Sequence changes in a minibinder against UPF0102 protein B5F54_08980

The target is the bacterial UPF0102 protein B5F54_08980.

Target sequence: MPLNSGAFGEEWVARYLQKKGWEILERNYHSRYGEIDMIAVDGPYIVFVEVKTRSADSIAGPLEAVTPGKRKRLIRTALDYLQAHELNLQPRFDVAAVVVGQGEPSVEYLEDAFDGGGYELF

Starting binder sequence: SRKDKIFDAGAILTFKLARDVYEAGLGENLFKLYGAANKLMKKALKSPEEMEKAAEEILKKLPENLKKDFKKFAEEFLKEIKKI

Predicted starting complex, target first:
């Protein structure tokens, strides 16, 4: 079965977050600056989630950090969302890796994968 | 482009501002800061002079406990704009 990192991975992450009791606000949020795979609420946090899919059979490293270019697109898009919705929540950027193998997929979840206010973009 | 760089600087500094305010125990005021930052960024895209004028007006309207952090944000943002 071919690996489908888009809709498949996002659905699995949505189930994962709902099991944690998080409220999902958006899926596939688009702005002119980029896209965010998932936007959710975890207590005082509004969480912008990047979803990645990888094969369990690959040589697995740790969850790869979001590249500087991807961080810029996420930051721009997250700000777009915050300015449109008047939410009193602290932003957090997370990464979810959906590991697909022979059995049921698993989620490797990294909270606070990068600091949106970090000025070291290069 | 110049506008993209100004927007990037503003976005990064807005997230820094939000984190600083939240860590100071003032998280109940975050939506006010997002609105204030948005207004300032719109003026910064027009000119540094428009931005400075807007910052003064915004500071007058902000709750006292947010003025220090917002002023720092505005000063850092202006500094970054001057590099562009």
């Amino acid at each position: 079965m071919p690996l489908n990192s888009g809709a498949f991975g996002e659905e699995w992450v949505a189930r994962y977050l709902q099991k944690k009791g998080w409220e999902i606000l958006e899926r596939n949020y688009h702005s002119r600056y980029g896209e965010i795979d998932m936007i959710a609420v975890d207590g005082p946090y509004i969480v912008f989630v990047e979803v990645k899919t990888r094969s369990a059979d690959s040589i697995a490293g740790p969850l790869e950090a979001v590249t500087p270019g991807k961080r810029k697109r996420l930051i721009r898009t997250a700000l777009d969302y915050l300015q449109a919705h008047e939410l009193n929540l602290q932003p957090r950027f997370d990464v979810a890796a959906v590991v697909v193998g022979q059995g049921e997929p698993s989620v490797e979840y990294l909270e606070d994968a990068f600091d949106g206010g970090g000025y070291e973009l290069f | 482009s110049r506008k993209d760089k100004i927007f990037d600087a503003g976005a990064i500094l807005t997230f820094k501002l939000a984190r600083d305010v939240y860590e100071a125990g003032l998280g109940e005021n975050l939506f006010k800061l997002y609105g204030a930052a948005n207004k300032l960024m719109k003026k910064a895209l027009k000119s540094p002079e428009e931005m400075e004028k807007a910052a003064e007006e915004i500071l007058k309207k902000l709750p006292e406990n947010l003025k220090k952090d917002f002023k720092k944000f505005a000063e850092e943002f202006l500094k970054e704009i001057k590099k562009i």

All structures and effects on binding described here are computed predictions, not laboratory measurements.

Step 1. F15→Y alters a residue in binder helix 1 that sits among target I75, A78, L79, L82, P91, F93 and G116. The variant ranks lower than the starting design, which remains the incumbent. Tyrosine keeps most of this packing, loses A78 and forms hydrogen bonds to the target backbone at I75 and L79. These bonds probably do not repay the cost of fitting a hydroxyl into a hydrophobic pocket.

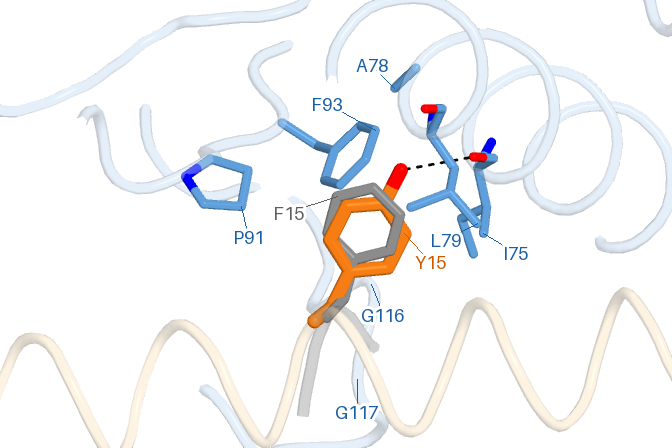
Binder F15→Y, with the old side chain in gray, the new one in orange and target residues, including I75, L79, P91 and F93, in blue. Here and below, any dashes link polar atoms that lie close in one sampled model; the text follows the consensus of the predictions, so the two can differ.

Step 2. In binder helix 2, F31→Y modifies a residue that lies against target E86 and N88 and makes a backbone hydrogen bond to N88. This design ranks lower and is set aside. Y31 retains the bond and the E86 contact but no longer packs against N88, while binder F7 loses target L79. The site may prefer a side chain without a polar tip.

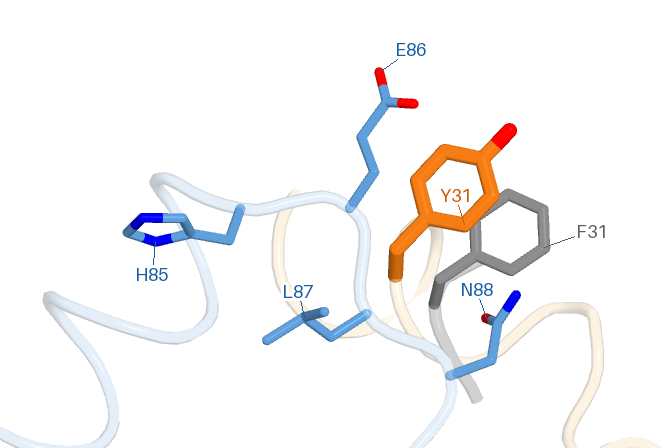
Binder F31→Y beside target H85, E86, L87 and N88.

Step 3. D8→Y and M41→Q are made together. Binder D8, in helix 1, forms a salt bridge with target R76, and binder M41, in helix 2, rests on target L79. The pair ranks lower than the incumbent. The tyrosine meets target K72, R76 and F122 without pairing charges, and the glutamine only grazes L79. Losing either the salt bridge or the nonpolar contact could be responsible, but the two effects cannot be separated.

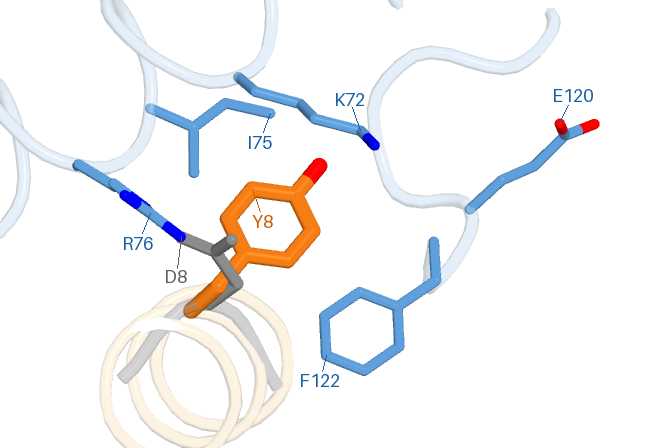
Binder D8→Y with target K72, I75, R76, E120 and F122.

Step 4. M41→L changes only the binder methionine that touches target L79. The result ranks lower, so methionine stays. Leucine makes little contact with L79, and binder F31 loses its packing against target N88. Since leucine is also hydrophobic, the position seems to need the reach of the longer, flexible methionine as well as its nonpolar character.

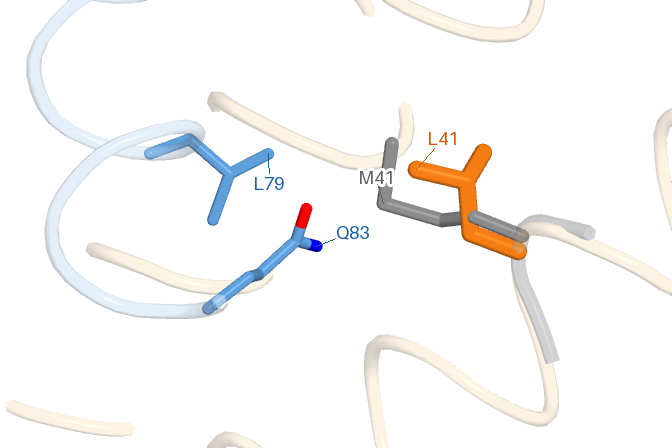
Binder M41→L near target L79 and Q83.

Step 5. A11→V enlarges a residue in binder helix 1 whose methyl group contacts target L79. The design ranks far higher and becomes the incumbent. Valine reaches I75 and R76 as well as L79 on the target helix, although binder F7 gives up its own L79 contact. The added methyl groups likely fill space that alanine leaves empty, burying more nonpolar surface one turn from binder F15.

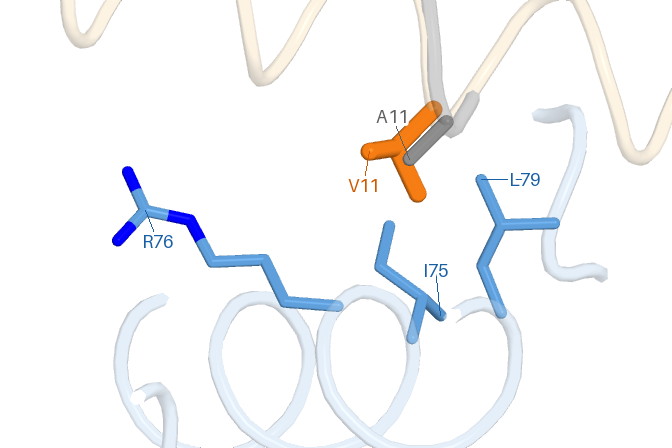
Binder A11→V facing target I75, R76 and L79.

Step 6. F7→Q replaces a ring in binder helix 1 that leans on target Y33 and R76. The variant ranks far lower than the incumbent. Glutamine scarcely meets either residue, and a new backbone hydrogen bond between binder D4 and target R76 does not compensate. A broad aromatic surface probably covers the tyrosine and arginine better than a flexible amide can.

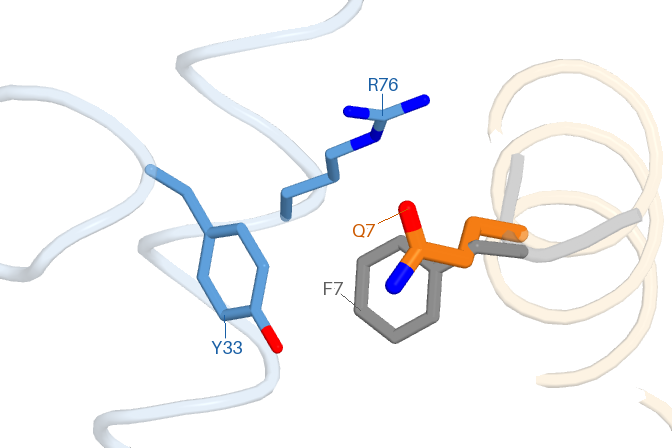
Binder F7→Q with target Y33 and R76.

Step 7. Further along binder helix 1, R19→Q exchanges an arginine that forms salt bridges with target D112 and D115. The mutation ranks far lower, and arginine is retained. Glutamine makes neither bridge and only brushes target Q90; binder I12 and F15 also lose target G117 and G116, respectively. A long, positive side chain appears to hold the helix against this acidic loop.

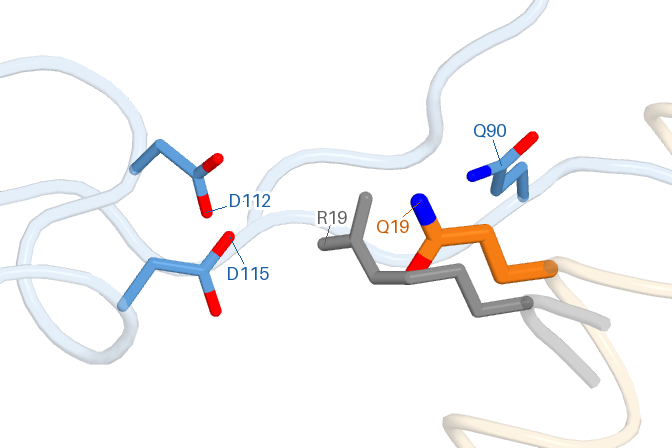
Binder R19→Q with target Q90, D112 and D115.

Step 8. A18→S adds a hydroxyl to a residue in binder helix 1 that has only marginal contact with target Q90. It ranks higher and joins V11 in the incumbent. Serine forms a hydrogen bond to Q90, while binder V11 loses its contact with target R76. The gain plausibly comes from giving the target amide a partner while adding very little bulk.

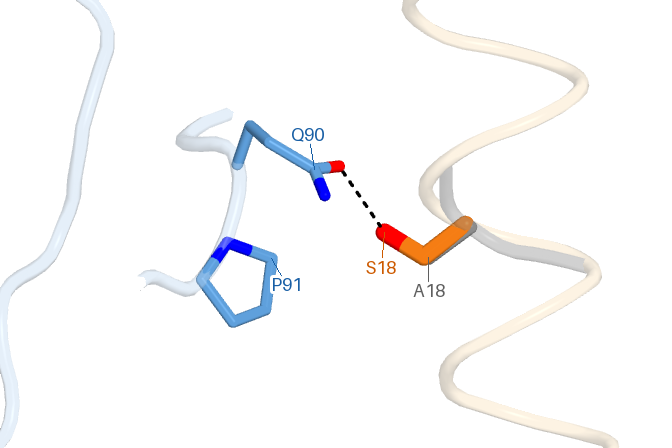
Binder A18→S next to target Q90 and P91.

Step 9. F31→D puts an acid in place of the binder ring that contacts target E86 and N88. Against the incumbent, it ranks far lower. Aspartate preserves both contacts and the backbone hydrogen bond to N88, but brings its negative charge close to that of E86. Repulsion is the likely cause, perhaps compounded by the loss of nonpolar surface.

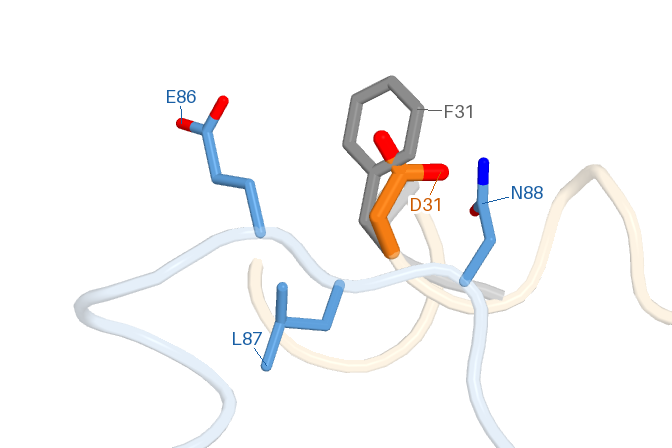
Binder F31→D beside target E86, L87 and N88.

Step 10. N38→H changes a residue in binder helix 2 that both touches and hydrogen-bonds to target Q83. The ranking is about the same, and the incumbent stands. Histidine still contacts Q83 but lacks the hydrogen bond, and binder R19 loses its bridge to target D112. The bond to Q83 therefore seems dispensable.

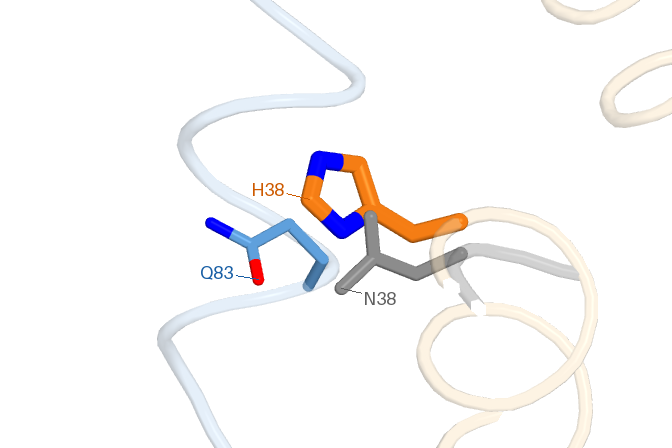
Binder N38→H with target Q83.

Step 11. Y22→K substitutes a ring in binder helix 1 that covers target P44 and Q90. This variant ranks far lower and is dropped. Lysine keeps Q90 but leaves P44, and the hydrogen bond from binder S18 to target Q90 disappears. A ring probably suits the nonpolar face of the proline and may also steady the neighboring bond.

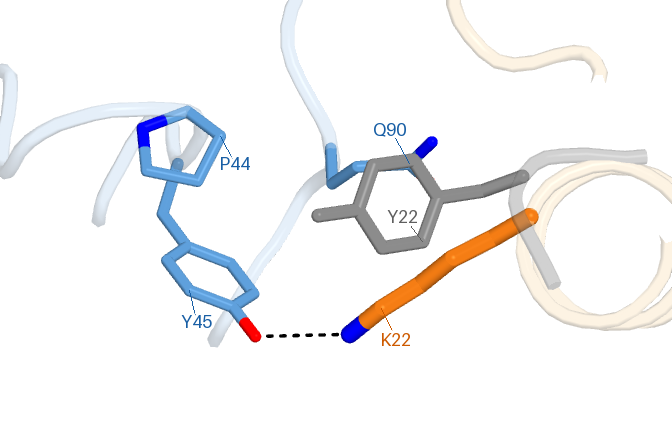
Binder Y22→K near target P44, Y45 and Q90.

Step 12. T14→Y and L30→D are introduced together. Binder T14, in helix 1, touches target L79; binder L30, in helix 2, lies along target N88, L89 and Q90, with a backbone hydrogen bond to N88. The pair ranks about level with the incumbent and is not adopted. The binder shifts its pose, with Y14 on target L79 and D30 lacking any stable partner. Binder D4 gains polar links to target R32 and Y33, whereas binder S18 loses its bond to target Q90 and binder Y22 leaves target P44. Gains and losses may cancel, so neither mutation can be assumed neutral alone.

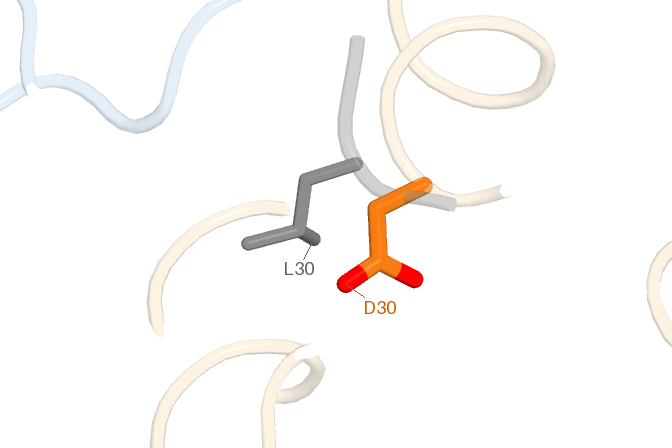
Binder L30→D, with the old binder laid onto the new pose and no target residue near enough to draw.

Step 13. Y22→F is combined with N38→V. Beforehand, binder Y22 contacts target P44 and Q90, and binder N38 hydrogen-bonds to target Q83. The combination ranks higher, and both mutations enter the incumbent. F22 adds target Y45 to its contacts, while V38 gives up the hydrogen bond and lies against target L79 and Q83. Binder A9 and F31 also pick up target F122 and H85, respectively. Wider nonpolar packing is a reasonable explanation, though the credit cannot be assigned to either mutation.

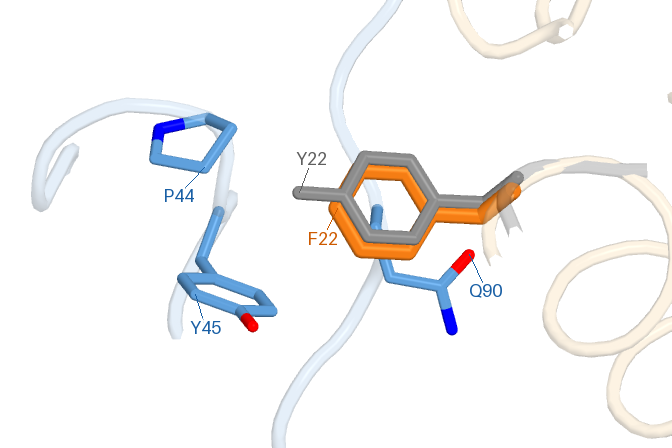
Binder Y22→F near target P44, Y45 and Q90.

Step 14. F31→V shrinks a binder side chain that now contacts target Q83, H85 and E86. The rank is essentially unchanged, and phenylalanine stays. Valine settles against target E86, L87 and N88 and keeps the backbone hydrogen bond to N88. Taken with the tyrosine and aspartate variants, this suggests that nonpolar character matters more here than an aromatic ring.

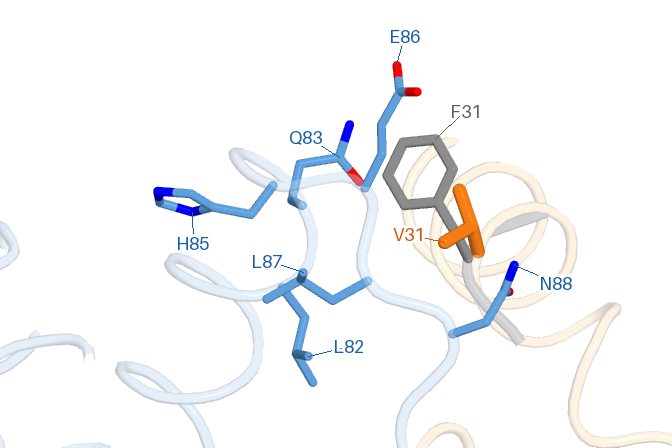
Binder F31→V with target L82, Q83 and H85 through N88.

Step 15. T14→K introduces a positive charge where the binder threonine meets target L79. The design ranks far lower than the incumbent. Its placement on the target is too uncertain for new contacts to be described, so they cannot explain the result. One possibility is that this hydrophobic patch disfavors a charge, since the bulky but uncharged tyrosine is accommodated in the shifted double mutant of step 12.

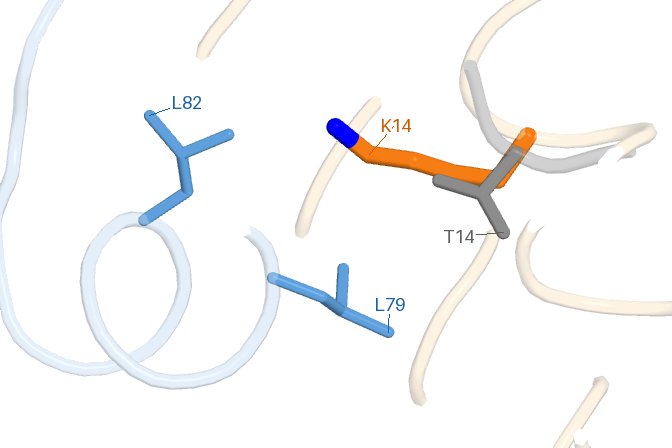
Binder T14→K near target L79 and L82.

Step 16. V38→P places proline in binder helix 2, where valine touches target L79 and Q83. The two designs rank about equally, and valine is kept. Proline maintains both contacts, although binder F31 loses target H85. Proline usually strains a helix, but in this prediction its compact nonpolar ring appears to serve much as valine does.

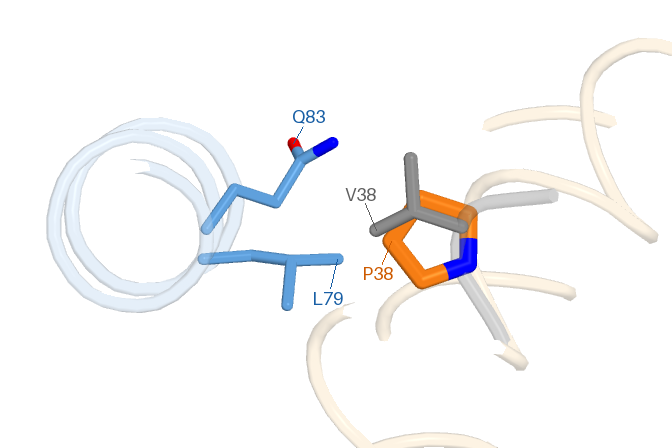
Binder V38→P facing target L79 and Q83.

Step 17. S18→F swaps the binder serine that hydrogen-bonds to target Q90 for an aromatic residue. It ranks far lower and is discarded. The ring reaches target L79 and P91, but the hydrogen bond is gone and binder Y34 no longer contacts P91. The large side chain probably competes for space that its neighbors already use well.

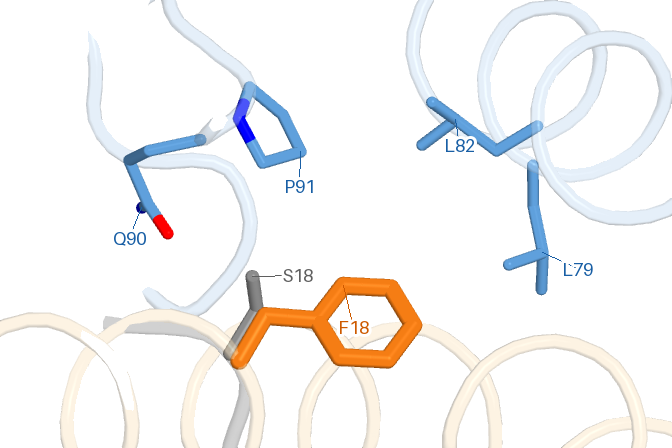
Binder S18→F with target L79, L82, Q90 and P91.

Step 18. A9→M lengthens a side chain in binder helix 1 that touches target F122. No clear change in rank follows, and the incumbent keeps alanine. Methionine contacts the same residue and gains no other partner. Because F122 ends the target chain, it may be too mobile or exposed to reward extra bulk.

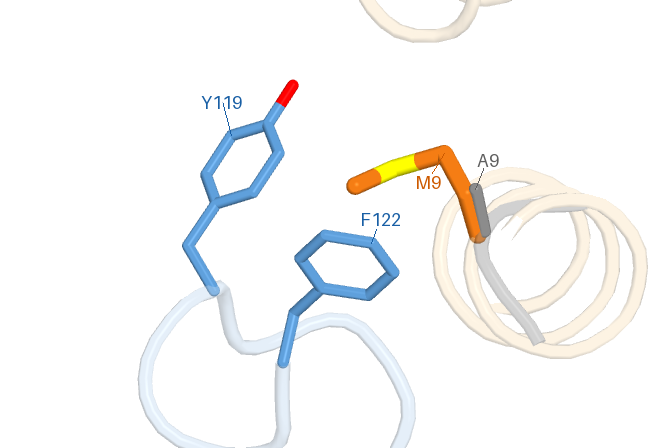
Binder A9→M near target Y119 and F122.

Step 19. S18→T adds a methyl group to the binder serine bonded to target Q90. The variant ranks lower, leaving the incumbent in place. Threonine has only glancing contact with target Q90 and P91 and makes no hydrogen bond to them; binder A9 and F31 also lose target F122 and H85, respectively. Branching may keep the hydroxyl from taking the orientation available to serine.

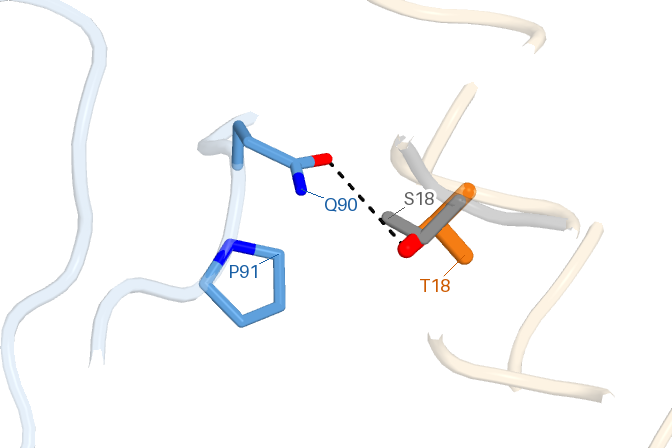
Binder S18→T next to target Q90 and P91.

The best design overall is the incumbent from step 13, carrying A11→V, A18→S, Y22→F and N38→V. It ranks far higher than the starting design, and its interface is predicted with confidence.

Final binder sequence: SRKDKIFDAGVILTFKLSRDVFEAGLGENLFKLYGAAVKLMKKALKSPEEMEKAAEEILKKLPENLKKDFKKFAEEFLKEIKKI

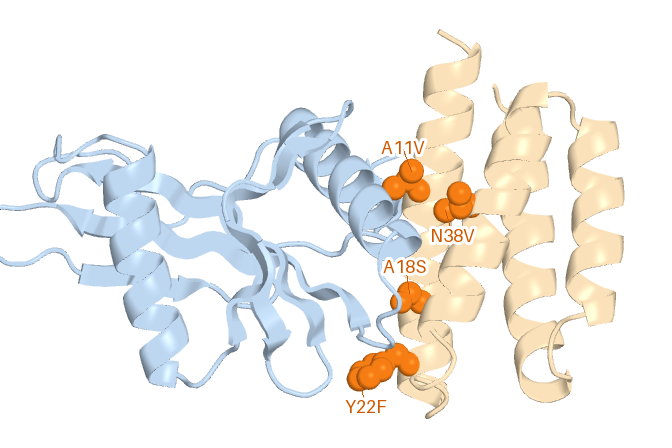
The whole final complex, with the target in pale blue, the binder in pale orange and side chains that differ from the start as orange spheres.

The predictions favor a binder that covers the hydrophobic surface around target I75, L79, L82, P91 and F93 with closely fitting nonpolar groups. On the binder, this means phenylalanine at 15, valine at 11 and the long reach of methionine at 41. Around this core, they favor an aromatic ring at binder position 7 against target Y33 and R76, and another at binder position 22 against target P44. The favored polar links join binder S18 to target Q90 and binder R19 to target D112 and D115.

Binder position 31 does best with a nonpolar residue, either phenylalanine or valine, while positions 9 and 38 tolerate the alternatives tried. The modelled interface also retains the salt bridge from binder D8 to target R76, backbone hydrogen bonds from binder E28, L30 and F31 to target N88, and binder Y34 against target L82 and P91, although no step isolates their value. The predictions disfavor a hydroxyl on the ring at binder position 15 or 31, an acid beside target E86, lysine at binder position 14 or 22, glutamine at 7 or 19, and a branched or bulky side chain at 18.